User: The target is a ribonuclease HI family protein from the TACK group: MRVTVYVDGLCEPFNREGLATYGFVVYIDGSKVHEGCGVVGSGRGFSNNVAEYSGLVAALVYLLERGLEKEEVTVRTDSMLVANQMSGRWRVKGGLYLSRYIEAEKLARNFPKLRVEWVPREENWEADSLSREAYEDHRAKNGPPARYRRHG
The starting minibinder is: QQEFRFTKAQKRLIRLFIRLVRLKNRIVAKYGEDSPEAKAFLAFLNAFQKALNLALGGNGNLNIDFDDGDELDDLQKEVDSAPDADDDDQ
Where do they meet?

Reply: A long binder loop and the following helix run across the target's hydrophobic Met80, Leu81, Trp90 and Trp118, polar Asn15, Ser47 and Asn49, and basic Arg16, Arg89, Arg91 and Arg121. All structures and effects here are computed predictions, with no experimental confirmation.

User: The binder's loop residue Gly60 grazes target Met80 and Trp118. Is Gly60Asn a poorer binder than the parent?

Reply: Yes, it is predicted to be much poorer. Asn60 only brushes Trp118, and binder Glu33 and Asp67 lose their bonds to target Arg16 and Leu96. A small polar group may suit this hydrophobic patch badly.

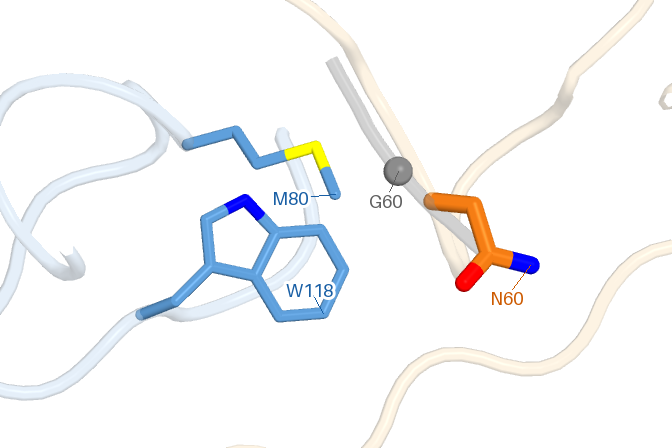
Gly60Asn near Met80 and Trp118, with the old side chain gray, the new orange and target residues blue. Here and below, any dashes link polar atoms that lie close in one sampled model; only those that persist from model to model count as bonds in the text.

User: Binder Asp67, in the same loop, rests against target Gly95 and hydrogen-bonds to Leu96's backbone. What is the effect of Asp67Glu?

Reply: Unfavourable: predicted binding suffers. Glu67 leaves both partners for target Arg16. The charge is unchanged, so the shorter reach of aspartate probably matters.

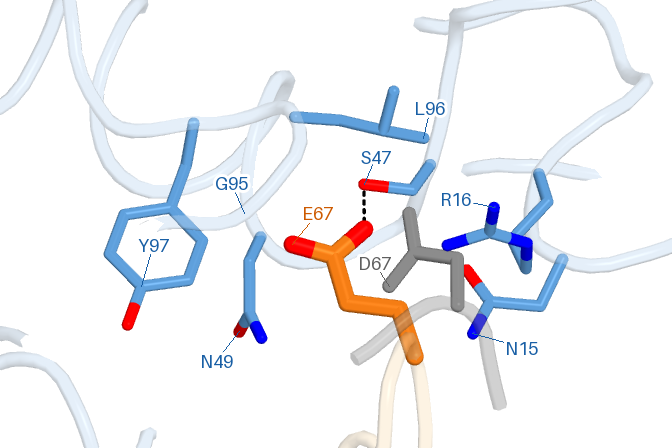
Asp67Glu, with the old binder overlaid on the new pose, near target Arg16, Gly95 and Leu96.

User: Binder Asp73, in the third helix, just brushes target Arg91. Does Asp73Glu weaken binding?

Reply: Yes, the prediction is weaker. Glu73 still only skims Arg91, while binder links to target Asn15, Arg16 and Leu96 disappear. The local contacts do not explain why.

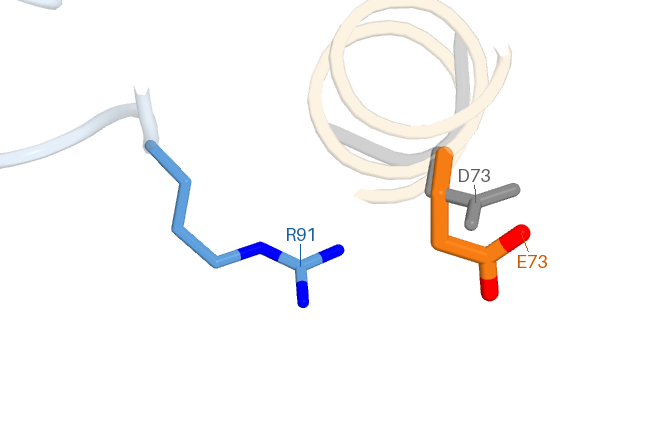
Asp73Glu beside target Arg91.

User: The binder's loop residue Leu62 lies against target Met80. Is Leu62Phe an upgrade?

Reply: No, a predicted downgrade. Phe62 keeps that contact, but binder Asp65 and Asp67 lose hydrogen bonds to target Asn15 and Leu96. The bulkier ring may displace the loop.

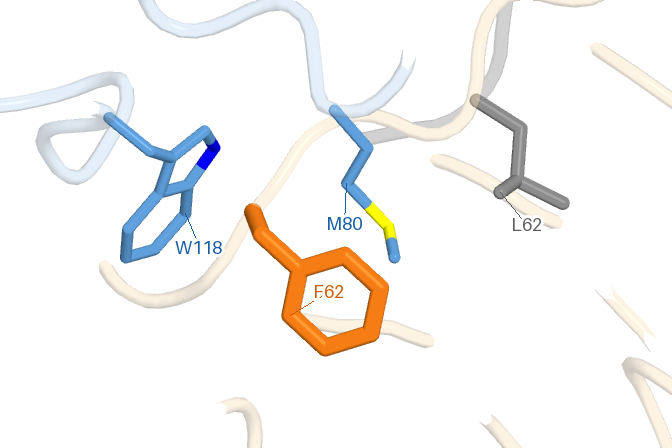
Leu62Phe, with the old binder overlaid on the new pose, near target Met80 and Trp118.

User: Binder Glu71, just before the third helix, touches target Leu81 and hydrogen-bonds to Tyr97. Does Glu71Met impair binding?

Reply: Yes, modelled binding is impaired. Met71 nestles against Leu81, Trp90 and Tyr97, but the hydrogen bond goes, as do salt bridges to target Glu12 and Arg16. Extra hydrophobic contact alone seems insufficient.

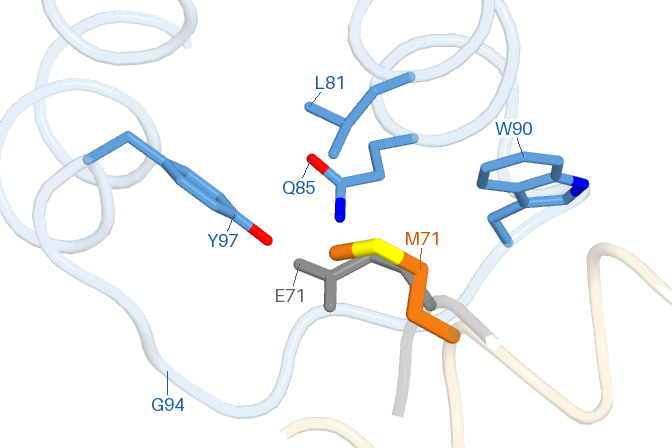
Glu71Met among target Leu81, Trp90 and Tyr97.

User: The binder's loop residue Asp34 forms a salt bridge with target Arg44. With Asp34Thr, would the complex be more or less stable?

Reply: More stable, by prediction, so this becomes the parent. Thr34 has no lasting target contact, but binder Gln2 and Asn63 gain hydrogen bonds to the target's Trp118 backbone and Ser79. Giving up the bridge may let the binder settle better elsewhere.

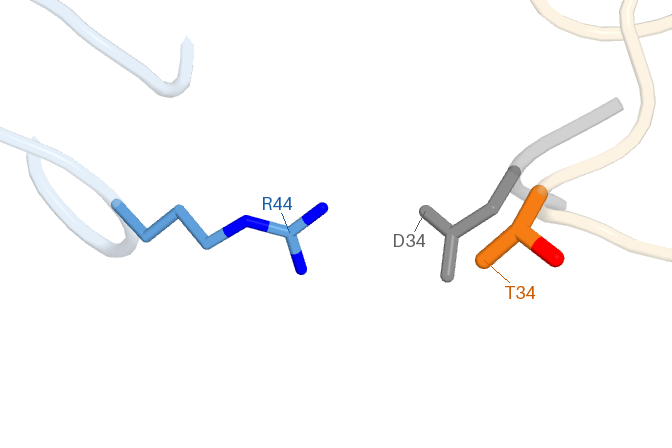
Asp34Thr near target Arg44.

User: The backbone of binder Gly69, in the long loop, hydrogen-bonds to target Tyr97. Is Gly69Asp a poorer binder than this parent?

Reply: Yes, far poorer in the prediction. Asp69 finds no stable partner, the recently gained hydrogen bonds vanish, and target Arg16 trades binder Glu33 for Asp65 and Asp67. In this parent, the loop apparently rearranges at a cost.

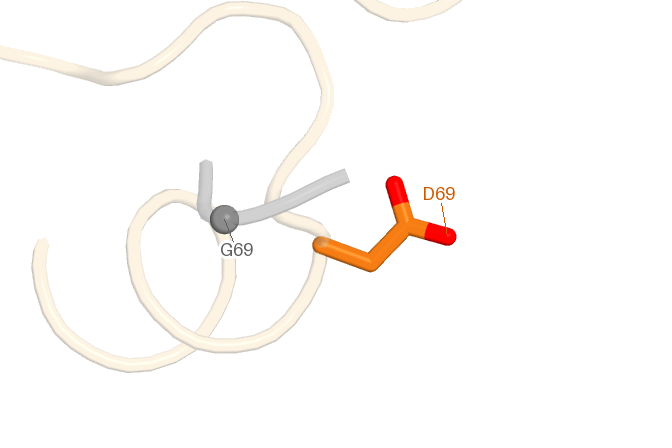
Gly69Asp, with the old binder overlaid on the new pose and no target residue close enough to draw.

User: Binder Glu71 now touches target Trp90 and Lys93, hydrogen-bonding to the latter's backbone. How would you characterise Glu71Pro?

Reply: Favourable: predicted binding improves, and it joins Asp34Thr in the parent. Pro71 sits against target Leu81 and Trp90. Methionine reached those too, in the earlier parent, so proline's advantage may be rigidity at the entrance to the helix.

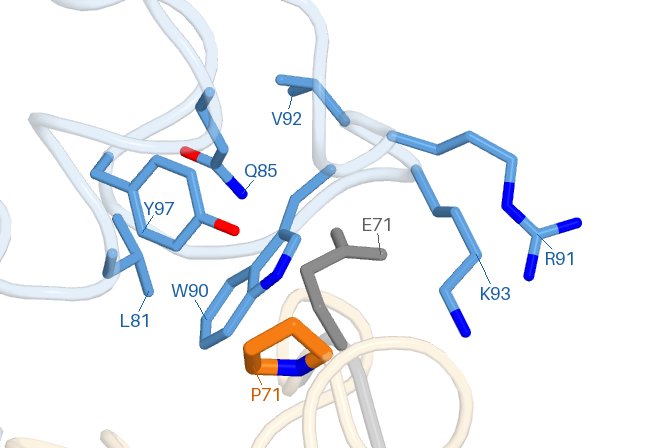
Glu71Pro near target Leu81, Trp90 and Lys93.

User: Phe4, in the binder's N-terminal tail, leans on target Met80 and Trp118. Does Phe4Val make a weaker binder?

Reply: No, predicted binding is essentially unchanged, and the parent stays. Val4 reaches both residues, suggesting that a smaller hydrophobic group suffices.

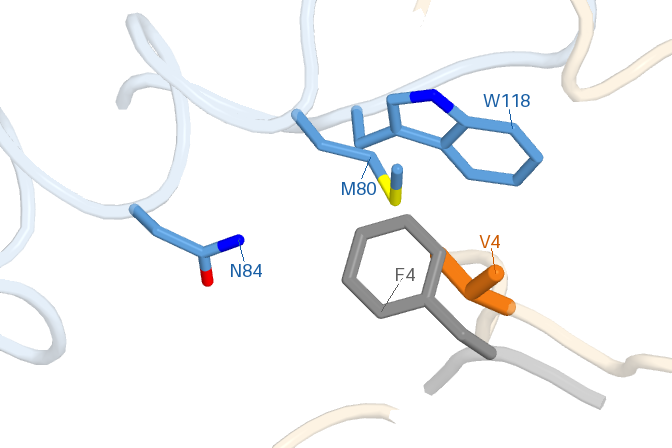
Phe4Val beside target Met80 and Trp118.

User: Binder Gly60 has no persistent target contact in this parent. Is Gly60Ser an upgrade?

Reply: No, a large predicted downgrade. Ser60 grazes target Met80 and Trp118, while binder contacts with target Asn15, Arg16 and Ser47 drop away. Like asparagine, it may disturb the loop without offering useful packing.

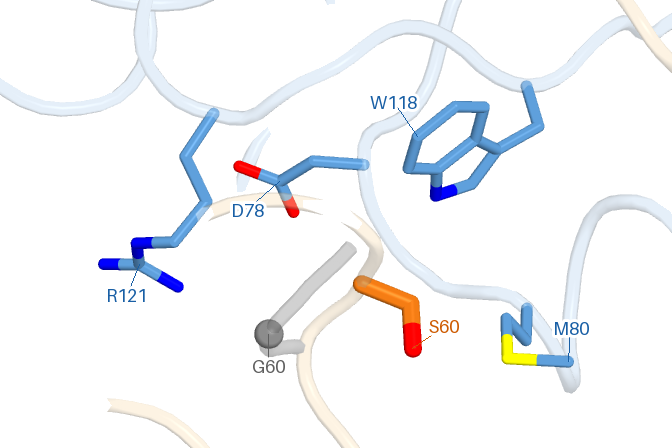
Gly60Ser near target Asp78, Met80, Trp118 and Arg121.

User: Binder Gly69 still bonds to target Tyr97 through its backbone. With Pro71 present, does Gly69Asp impair binding?

Reply: No, predicted binding is left about intact, though the mutation is not kept. Asp69 now lies along target Lys93 and Gly94, while binder Asp67 releases Gly95 and Leu96. Pro71 is the only difference from the earlier attempt, so it apparently changes what the loop tolerates.

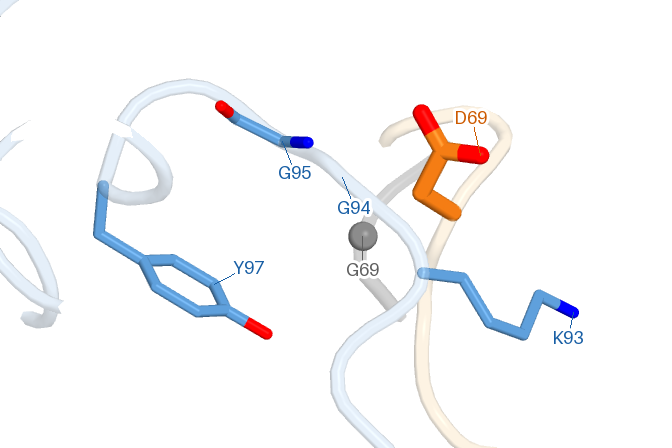
Gly69Asp near target Lys93, Gly94, Gly95 and Tyr97.

User: Back at binder Gly60, which lacks a firm partner, would Gly60Tyr make the complex more or less stable?

Reply: About equally stable in the model, so glycine stays. Tyr60 settles against target Met80 and Trp118, though the salt bridge to target Glu12 is lost. Its ring may repay the cost of replacing glycine, as the small polar groups could not.

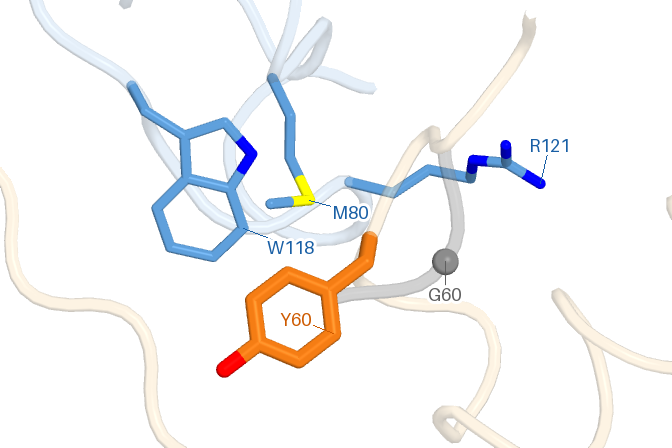
Gly60Tyr near target Met80, Trp118 and Arg121.

User: Binder Asn53, in the second helix, only skims target Arg121. Is Asn53Ala a poorer binder than the parent?

Reply: No, it is predicted to be equivalent, and is not adopted. Ala53 skims Arg121 too, so the amide probably contributes little.

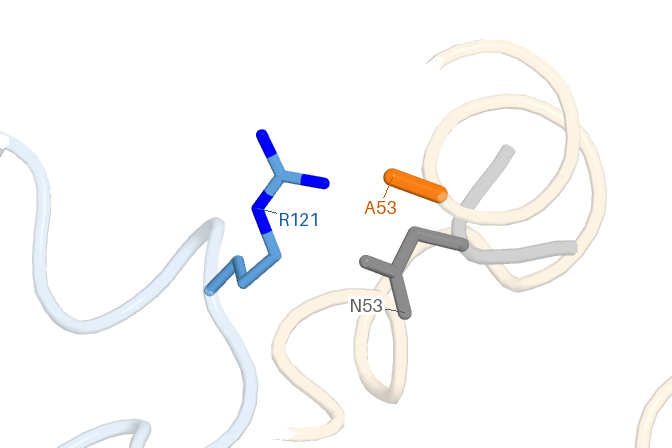
Asn53Ala beside target Arg121.

User: And from that same glancing contact, what is the effect of Asn53Asp?

Reply: Strongly unfavourable: predicted binding suffers badly. Asp53 does form a salt bridge with target Arg121, so the contacts leave the drop unexplained. Since alanine is tolerated, the new charge is the likelier cause than the missing amide.

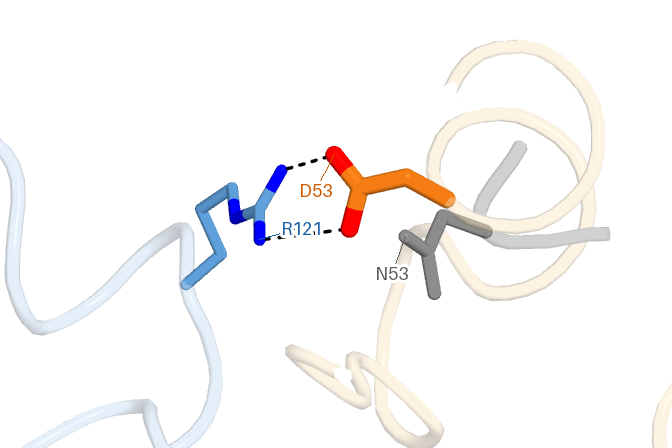
Asn53Asp beside target Arg121.

User: Does Gly60Met, again replacing a binder residue with no steady contact, weaken binding?

Reply: No, predicted binding is about the same, and the parent stands. Met60 rests on target Met80. As with tyrosine, hydrophobic contact seems to make the substitution tolerable without improving on glycine.

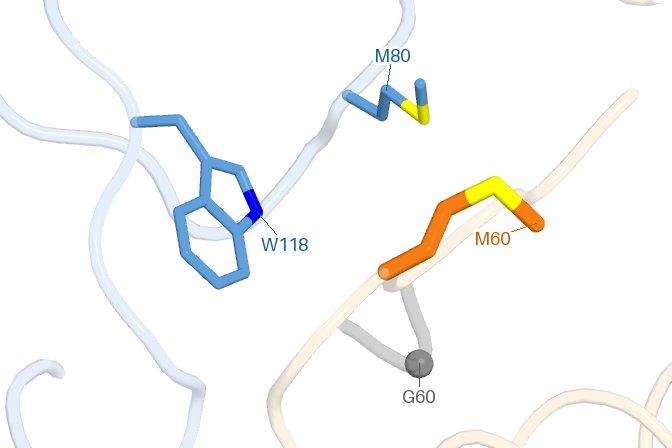
Gly60Met, with the old binder overlaid on the new pose, near target Met80 and Trp118.

User: Binder Asp74, in the third helix, touches target Trp90 and holds Arg91 by a salt bridge and a hydrogen bond to its backbone. Is Asp74Pro an upgrade?

Reply: No, a predicted downgrade. Pro74 keeps Trp90 but loses Arg91, and binder Glu78 lets go of Trp90. Proline cannot replace the carboxylate and may also distort the helix.

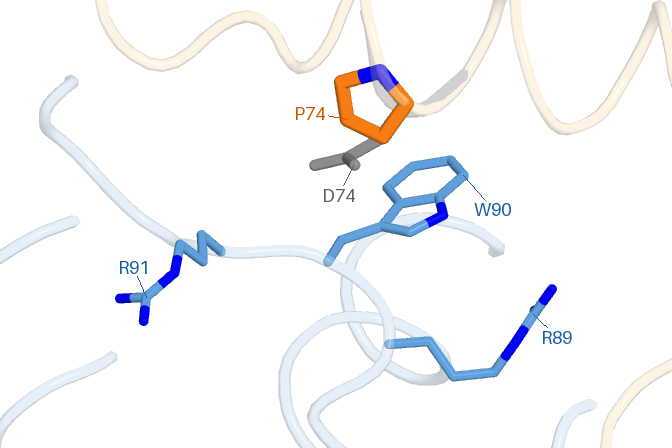
Asp74Pro near target Arg89, Trp90 and Arg91.

User: Which design comes out best overall?

Reply: Asp34Thr/Glu71Pro, which is predicted to bind better than the start, with a confidently modelled interface: QQEFRFTKAQKRLIRLFIRLVRLKNRIVAKYGETSPEAKAFLAFLNAFQKALNLALGGNGNLNIDFDDGDPLDDLQKEVDSAPDADDDDQ

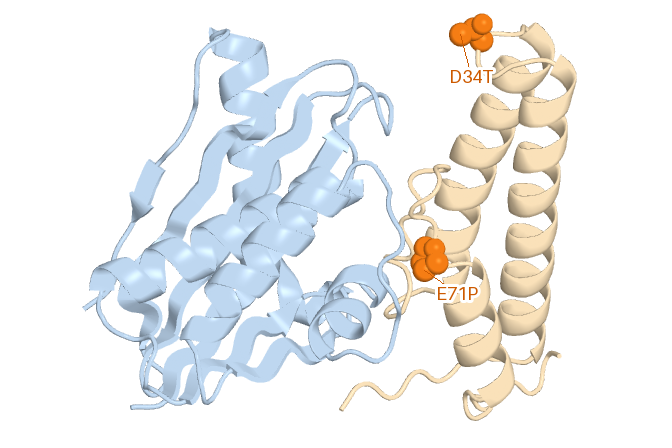
The final complex, with the target pale blue, the binder pale orange and the changed side chains as orange spheres.

User: What does this target want from a binder?

Reply: The predictions favor a closely fitted loop flanked by hydrophobic contacts. Binder Asn61 and Asn63 hydrogen-bond to target Asp78 and Asn49, and Asp65 to Asn15, Ser47 and Asn49. Position 67 suits a short aspartate that meets the target's Leu96 backbone, while Gly69 bonds to Tyr97.

Binder Pro71 and Leu75 cover target Trp90, with the proline also reaching Leu81. Acidic Asp74 and Glu78 pair with target Arg91 and Arg89. At binder position 4, either phenylalanine or valine serves against target Met80 and Trp118. Binder Glu33 and Lys50 bridge to target Arg16 and Glu12, whereas position 34 does better as threonine without its salt bridge.

The predictions argue against small polar residues at binder position 60, where glycine, tyrosine and methionine fare alike. They also disfavor phenylalanine at 62, glutamate at 67 or 73, methionine at 71, proline at 74, aspartate at 53, and aspartate at 69 without Pro71. A new contact is no guarantee of better predicted binding, especially when the long loop loses its hold elsewhere.